# Nanobody variants against an AbrB family regulator

The target is an AbrB family transcriptional regulator from Burkholderiales.

Target sequence: MNSALKLEHRHAGRRIVIPPGGVQGLRPGDLGVCAIGGGAEGWAVVHVGPRGDVADLGGDLYFGTHEEALSFAKELIDLWQAQQPGPSPE

Starting nanobody, numbered sequentially along the chain: EVQLVESGGGLVQPGGSLTLSCAASGFTVGTAYTAWYRQAPGKKRELVAGVGFSGGLSYMDSVKGRFTISRDNAKNSVYLQMNSLRAEDTAVYYCAAVLLAEVDRGYWGQGTLVTVSS

Predicted structure:
Amino acid sequence: MNSALKLEHRHAGRRIVIPPGGVQGLRPGDLGVCAIGGGAEGWAVVHVGPRGDVADLGGDLYFGTHEEALSFAKELIDLWQAQQPGPSPE
Amino acid sequence: EVQLVESGGGLVQPGGSLTLSCAASGFTVGTAYTAWYRQAPGKKRELVAGVGFSGGLSYMDSVKGRFTISRDNAKNSVYLQMNSLRAEDTAVYYCAAVLLAEVDRGYWGQGTLVTVSS
């Protein structure tokens, strides 16, 4: 990893957060890259809806590193924006 | 109906090779995140290799240089070429996908067993 872990990223106007306190550190509209078992058991990607509901993106798929999870989140944002002819899912 | 069907598992000696195949139906692999996971007895399932929505490839550290994931859009299939196999690669290997149209759900195949033993 880099010499310092960056906890907040912006991608195409969306916020992606690696929250130290888990999903409780996320705000509506965030994508979260959340450690499972302190990261030893993997990393989940989540999305917080406008009402604060948390959805696991990829369901029960966990990533081996936070970099892989972040990459998945960024790709998803790009694809959502490219396929958005009507009202946004976000 | 979305389906993922793995094949190609079997018994192989250390240092040997296997190719795993994942045939997809009900969606186009070119519009999905696809990946291989594995689970050894008593261990948690772990991501082995993945193909991103845009075709980017990723690998867990212990398989880099030994395993190659590929996607064939014409055959709607994903492959995992496994070379220089070791005993610790013994596991059930699962093909998985996340579809762009339904990103809050993962789809999984039935798994194919790979046993690396002398």

Every structure and change in binding described here is computed, not measured.

## CDR1 and the surrounding loops

Binder Y33 rests against target L61, F63 and F72, while binder D104 grazes the target's D56 to G59 stretch. Should Y33W+D104T be considered a gain-of-binding variant?

Prediction: Yes, it gains binding and becomes the running best. W33 keeps the same partners and T104 forms a backbone-to-backbone hydrogen bond with target G59, though binder A96 loses contact with target L61. The new bond may help, but neither substitution is tested alone.

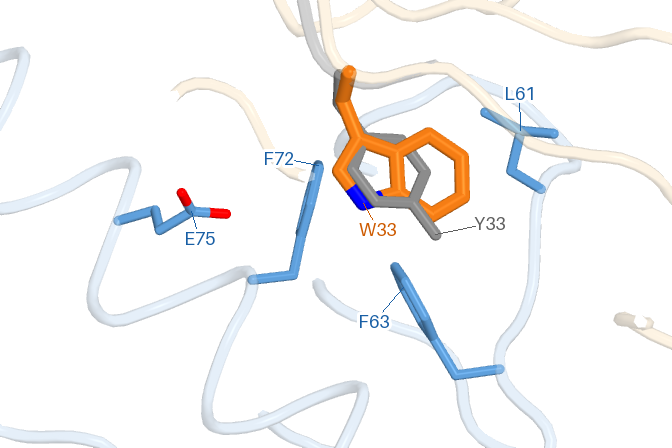
Y33W beside target L61, F63, F72 and E75, with the old side chain gray, the new one orange and target residues blue. Each close-up shows one of several predicted models, with close polar atoms joined by dashes; the discussion ignores those that don't recur across predictions.

Binder Y59 brushes target E68, and binder V98 nestles against target G58, L61 and F72. Is Y59H+V98Y worse at binding than the running best?

Prediction: Yes, far worse. No reliable bound structure emerges. Tyrosine may be too large for the valine's space, although Y59H could also contribute.

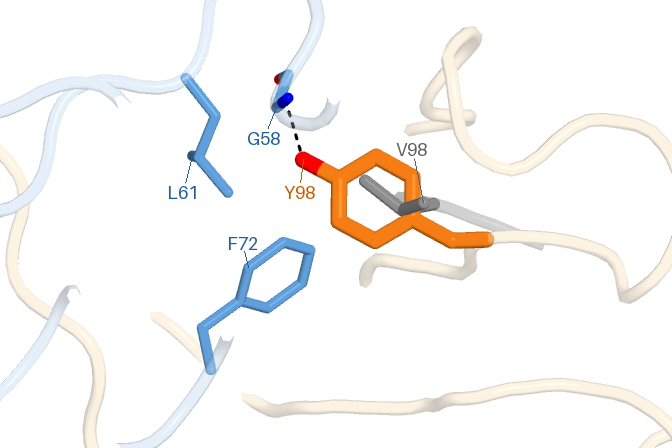
V98Y with target G58, L61 and F72.

Binder R105 makes only glancing contact with target G58 and G59. Is binding enhanced by R105P?

Prediction: No, it is greatly diminished, and the binder cannot be placed with confidence. Proline restricts the backbone and lacks an amide hydrogen, so it may distort the neighboring CDR3 segment that pairs with the target loop.

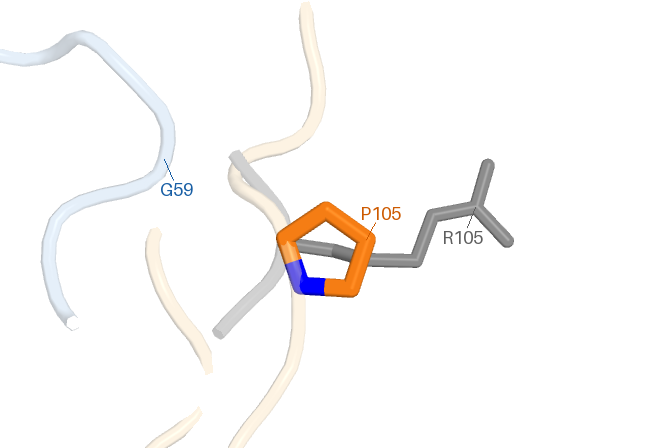
R105P beside target G59.

## CDR2, CDR3 and the target helix

Binder F53 lies against F72, E75, L76 and L79 of a target helix, and its backbone hydrogen-bonds to E75. Does F53L weaken binding?

Prediction: Yes, it does. Of those partners, L53 keeps only L79. Binder V98 and V103 lose contact with target L61 and L76, respectively, while binder L100 reaches target Q83. Leucine is hydrophobic but probably covers the helix less well than a broad ring.

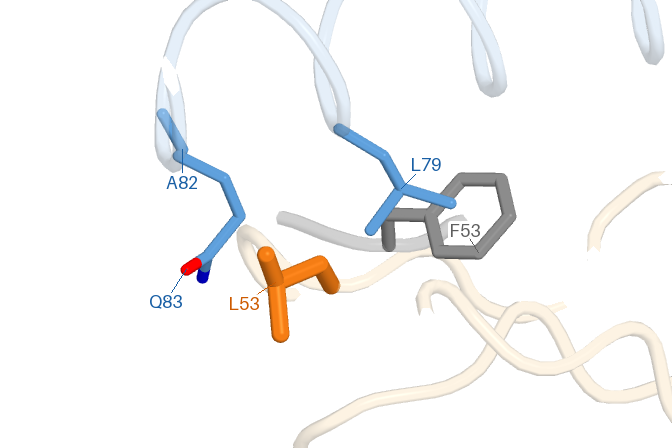
F53L with target L79, A82 and Q83, the old binder overlaid on the new pose.

While binder F53 covers the helix, binder V103 touches target L76, and the backbones of V103 and T104 pair with target G58 and G59. Should F53N+V103M+T104N count as a gain-of-binding variant?

Prediction: No, it loses a great deal of binding, leaving no dependable model of the complex. Trading the ring at 53 for a small polar group is a plausible cause, but the three effects cannot be separated.

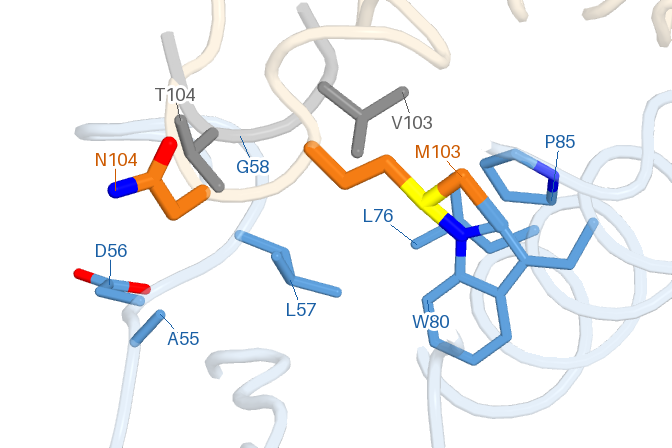
V103M+T104N with nearby target residues, including L57, G58, L76 and W80.

Binder R105 sits at the fringe of target G58 and G59. Is R105K worse at binding than the running best?

Prediction: No, it is about equivalent, and the running best stays. K105 makes the same faint contacts, suggesting that arginine's guanidinium group has no special role here.

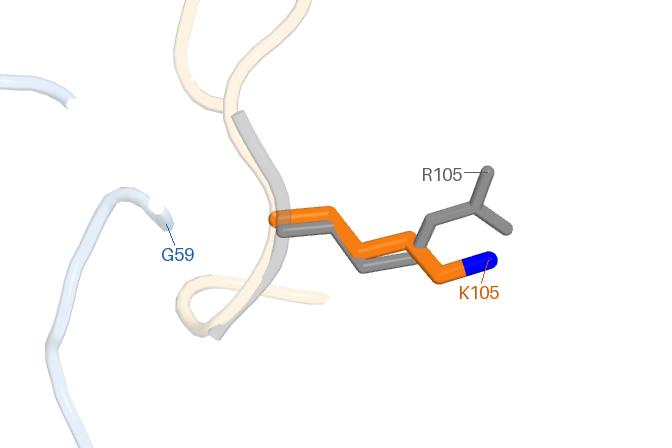
R105K beside target G59.

Binder W33 covers target L61, F63 and F72, binder F53 leans on the helix, and the backbone of binder S54 hydrogen-bonds to target E75. Is binding enhanced by W33M+F53R+S54K?

Prediction: No, it is sharply diminished, and the binder's position becomes uncertain. Positive charges might seem suited to target E75, but they probably cannot make up for removing aromatic rings from a largely hydrophobic surface.

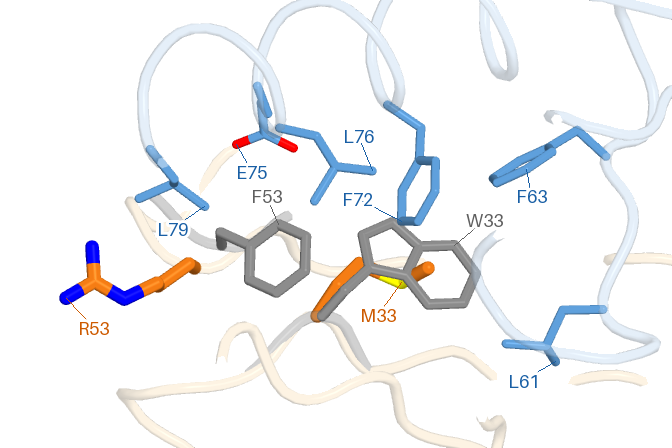
W33M+F53R overlaid on the earlier design's pose, with target L61, F63, F72, E75, L76 and L79.

Binder V98 fits against target G58, L61 and F72. Does V98W weaken binding?

Prediction: Yes, severely, with no convincing bound arrangement. Together with the earlier variant containing V98Y, this suggests that the space between target loop and helix is too tight for an aromatic side chain.

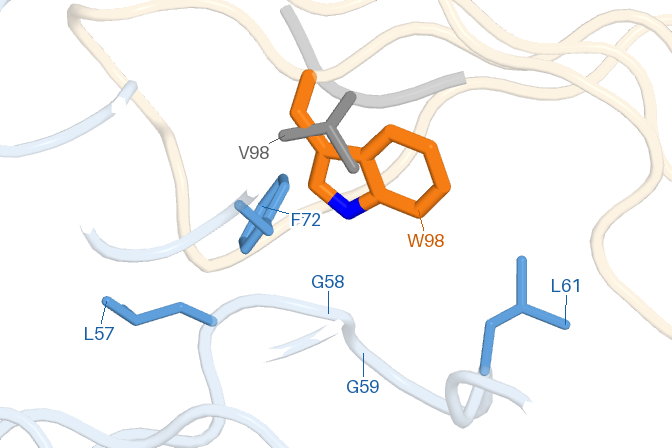
V98W with target L57, G58, G59, L61 and F72.

In the running best, binder L100 rests on target L79. Should L100F be considered a gain-of-binding variant?

Prediction: Yes, it gains binding and is carried forward. F100 contacts target L76, L79, W80 and Q83, and binder K44 adds a hydrogen bond to the backbone of target A40. Unlike position 98, this site appears to have room for a ring, which reaches hydrophobic surface that leucine leaves uncovered.

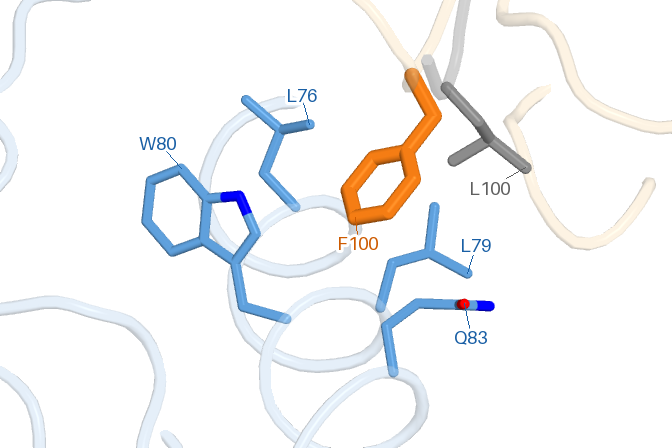
L100F with target L76, L79, W80 and Q83.

Binder W33 contacts target L61, F63 and F72, binder G56 has no consistent partner, and binder R105 skims target G58 and G59. Is W33Y+G56K+R105K worse at binding than the running best?

Prediction: No, it is better, and all three substitutions are kept. Y33 and K105 retain their predecessors' contacts, K56 hydrogen-bonds to target S71, and binder A96 regains target L61. Lysine's reach at 56 or a closer fit around the smaller ring at 33 could explain the gain, but neither is isolated.

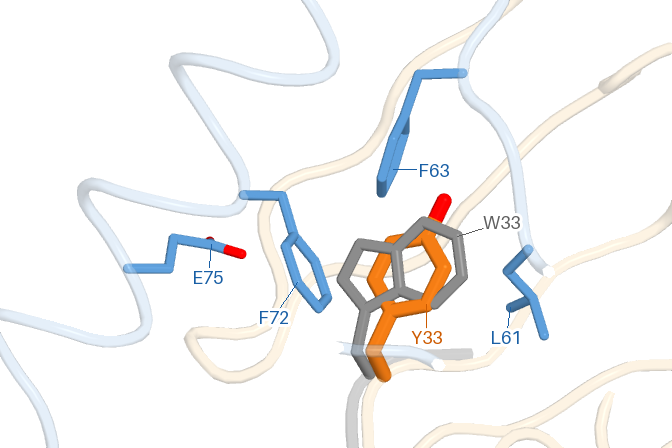
W33Y with target L61, F63, F72 and E75.

Binder F53 now lies on target F72, L76 and L79, with its backbone bonded to E75. Is binding enhanced by F53M?

Prediction: No, it is greatly diminished. M53 rests only on target E75, binder F100 loses target W80, and binder T104 loses its bond to target G59. Binder V98 and V103 pick up some packing, yet a flexible chain seems a poor replacement for the rigid ring.

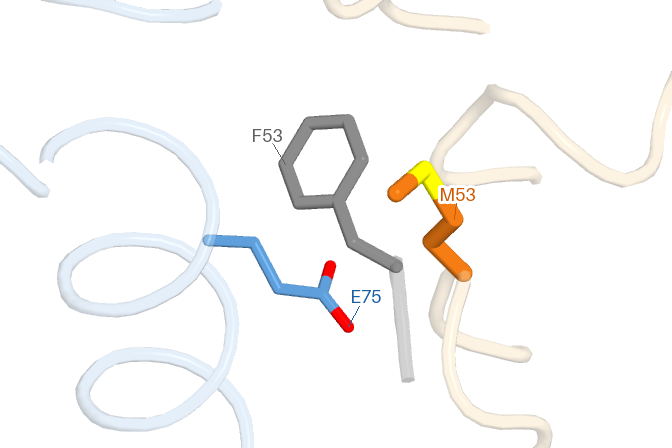
F53M beside target E75, the old binder overlaid on the new pose.

## The target loop and the edges of CDR2

Binder V103 pairs backbone to backbone with target G58. Does V103R weaken binding?

Prediction: Yes, by a wide margin. R103 lies against target L57, and the backbone bonds to target G58 and G59 disappear, as does the hold of binder W108 on target D60. Binder F100 gains contact with target L76. The long, charged side chain probably displaces CDR3, a reminder that backbone bonds can depend on side-chain fit.

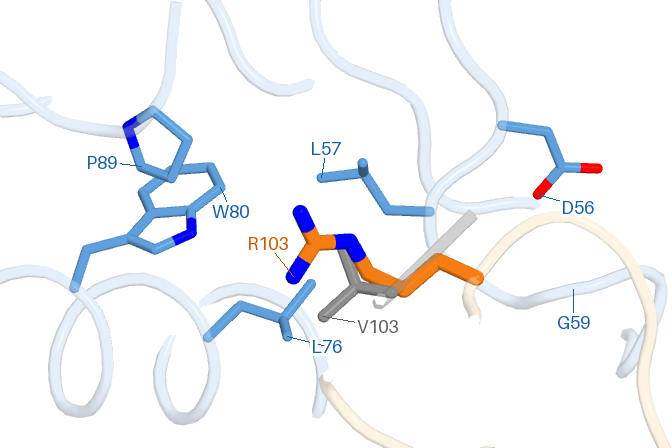
V103R with target D56, L57, G59, L76, W80 and P89.

Binder G52 grazes target E75, binder F53 covers the helix, and binder K105 brushes target G58 and G59. Should G52K+F53L+K105S count as a gain-of-binding variant?

Prediction: No, it loses binding heavily, and no trustworthy complex results. F53L is already unfavorable alone, and lysine in place of the tiny glycine may add crowding.

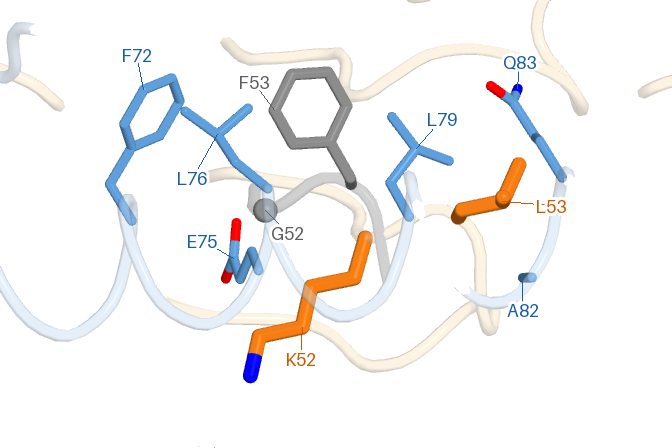
G52K+F53L with target F72, E75, L76, L79, A82 and Q83.

Next to binder F53 on the helix, binder S54 hydrogen-bonds to target E75, while binder T104 pairs with the backbone of target G59. Is F53G+S54V+T104L worse at binding than the running best?

Prediction: Yes, far worse, with the binding mode unresolved. Glycine removes the ring at 53 and valine removes the hydroxyl at 54. Both losses plausibly matter, and the part played by T104L is unknown.

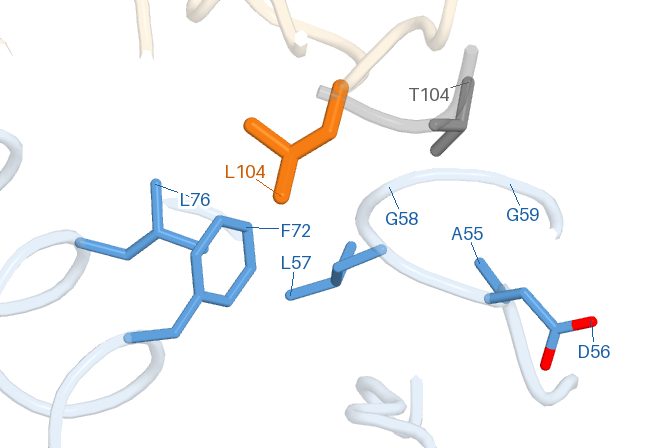
T104L overlaid on the earlier design's pose, with target A55 through G59, F72 and L76.

Binder Y59 only just reaches target E68. Is binding enhanced by Y59K?

Prediction: No, it is diminished. Despite its complementary charge, K59 still only grazes E68, while binder V103 gains contact with target L76. These contacts do not explain the loss.

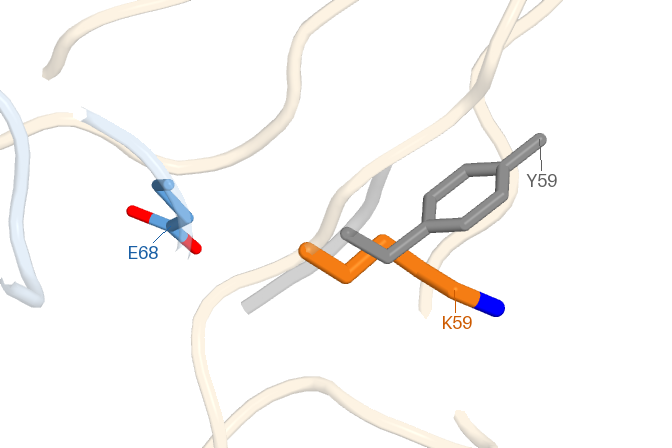
Y59K beside target E68.

Binder L57 has no lasting contact with the target. Does L57T weaken binding?

Prediction: No, binding looks unaffected, and the substitution is not kept. T57 also lacks a steady partner, which probably explains the tolerance.

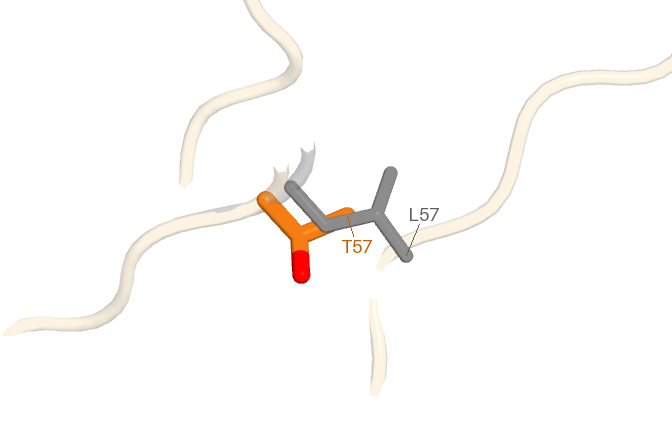
L57T, with no target residue close enough to draw.

Binder Y33 sits on target L61, F63 and F72, and binder G106 lightly touches target G58, G59 and L61. Should Y33G+G106R be considered a gain-of-binding variant?

Prediction: No, it suffers a large loss, and the binder finds no clear placement. Glycine at 33 may leave a cavity, and arginine at 106 may crowd the target loop. Either could be responsible.

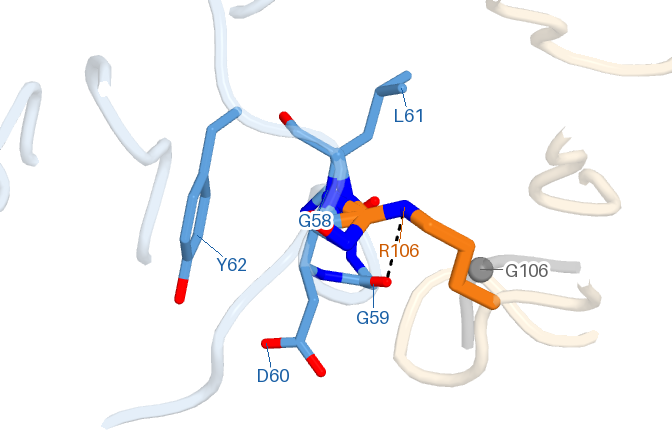
G106R with target G58, G59, D60, L61 and Y62.

Binder Y59 remains in marginal contact with target E68. Is Y59F worse at binding than the running best?

Prediction: No, it is roughly equivalent, so tyrosine stays. F59 has the same slight contact. Read alongside Y59K, this suggests that the ring matters more than its hydroxyl, perhaps by supporting the nanobody's own structure.

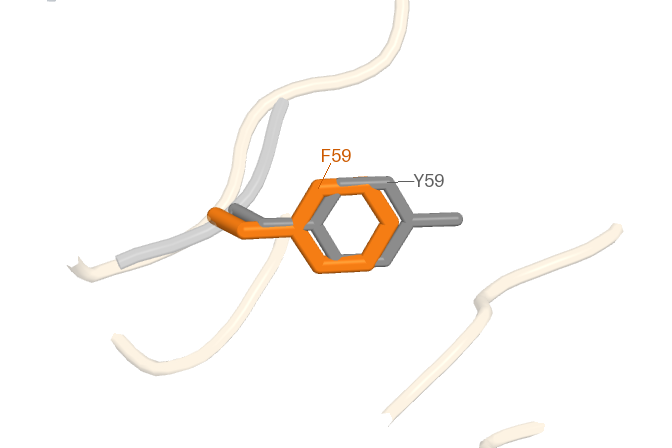
Y59F, with no target residue close enough to draw.

## The whole interface

The overall best design carries G56K+L100F+D104T+R105K, with position 33 back to tyrosine. It is predicted to bind far better than the start, and its modelled interface is moderately confident.

Final sequence: EVQLVESGGGLVQPGGSLTLSCAASGFTVGTAYTAWYRQAPGKKRELVAGVGFSGKLSYMDSVKGRFTISRDNAKNSVYLQMNSLRAEDTAVYYCAAVLFAEVTKGYWGQGTLVTVSS

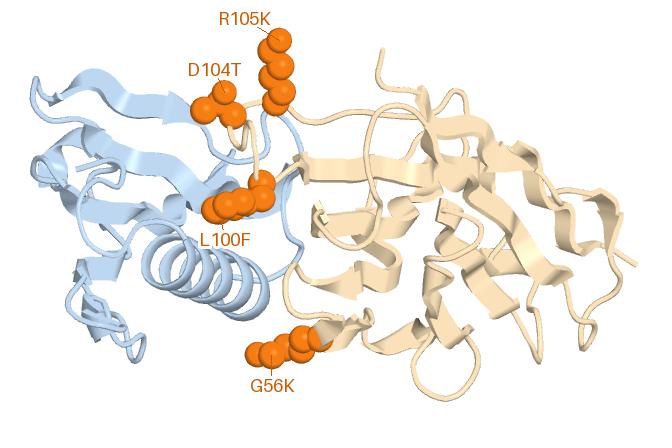
The final complex, with the target pale blue, the binder pale orange and side chains that differ from the start as orange spheres.

The predictions favor aromatic rings on the target's hydrophobic surfaces: binder Y33 on target L61, F63 and F72, binder F53 on target F72, L76 and L79, and binder F100 on target L79, W80 and Q83. They favor compact valines at binder positions 98 and 103, with the backbone of 103 and 104 paired to target G58 and G59.

Around this core, polar binder residues S54 and K56 hydrogen-bond to target E75 and S71, though their separate value is untested. Binder framework residues Y37, K44, L47 and W108 also contact the target but are never varied.

The predictions disfavor removing the ring at binder position 53, a bulky ring at 98, arginine at 103, proline at 105 and lysine at 59.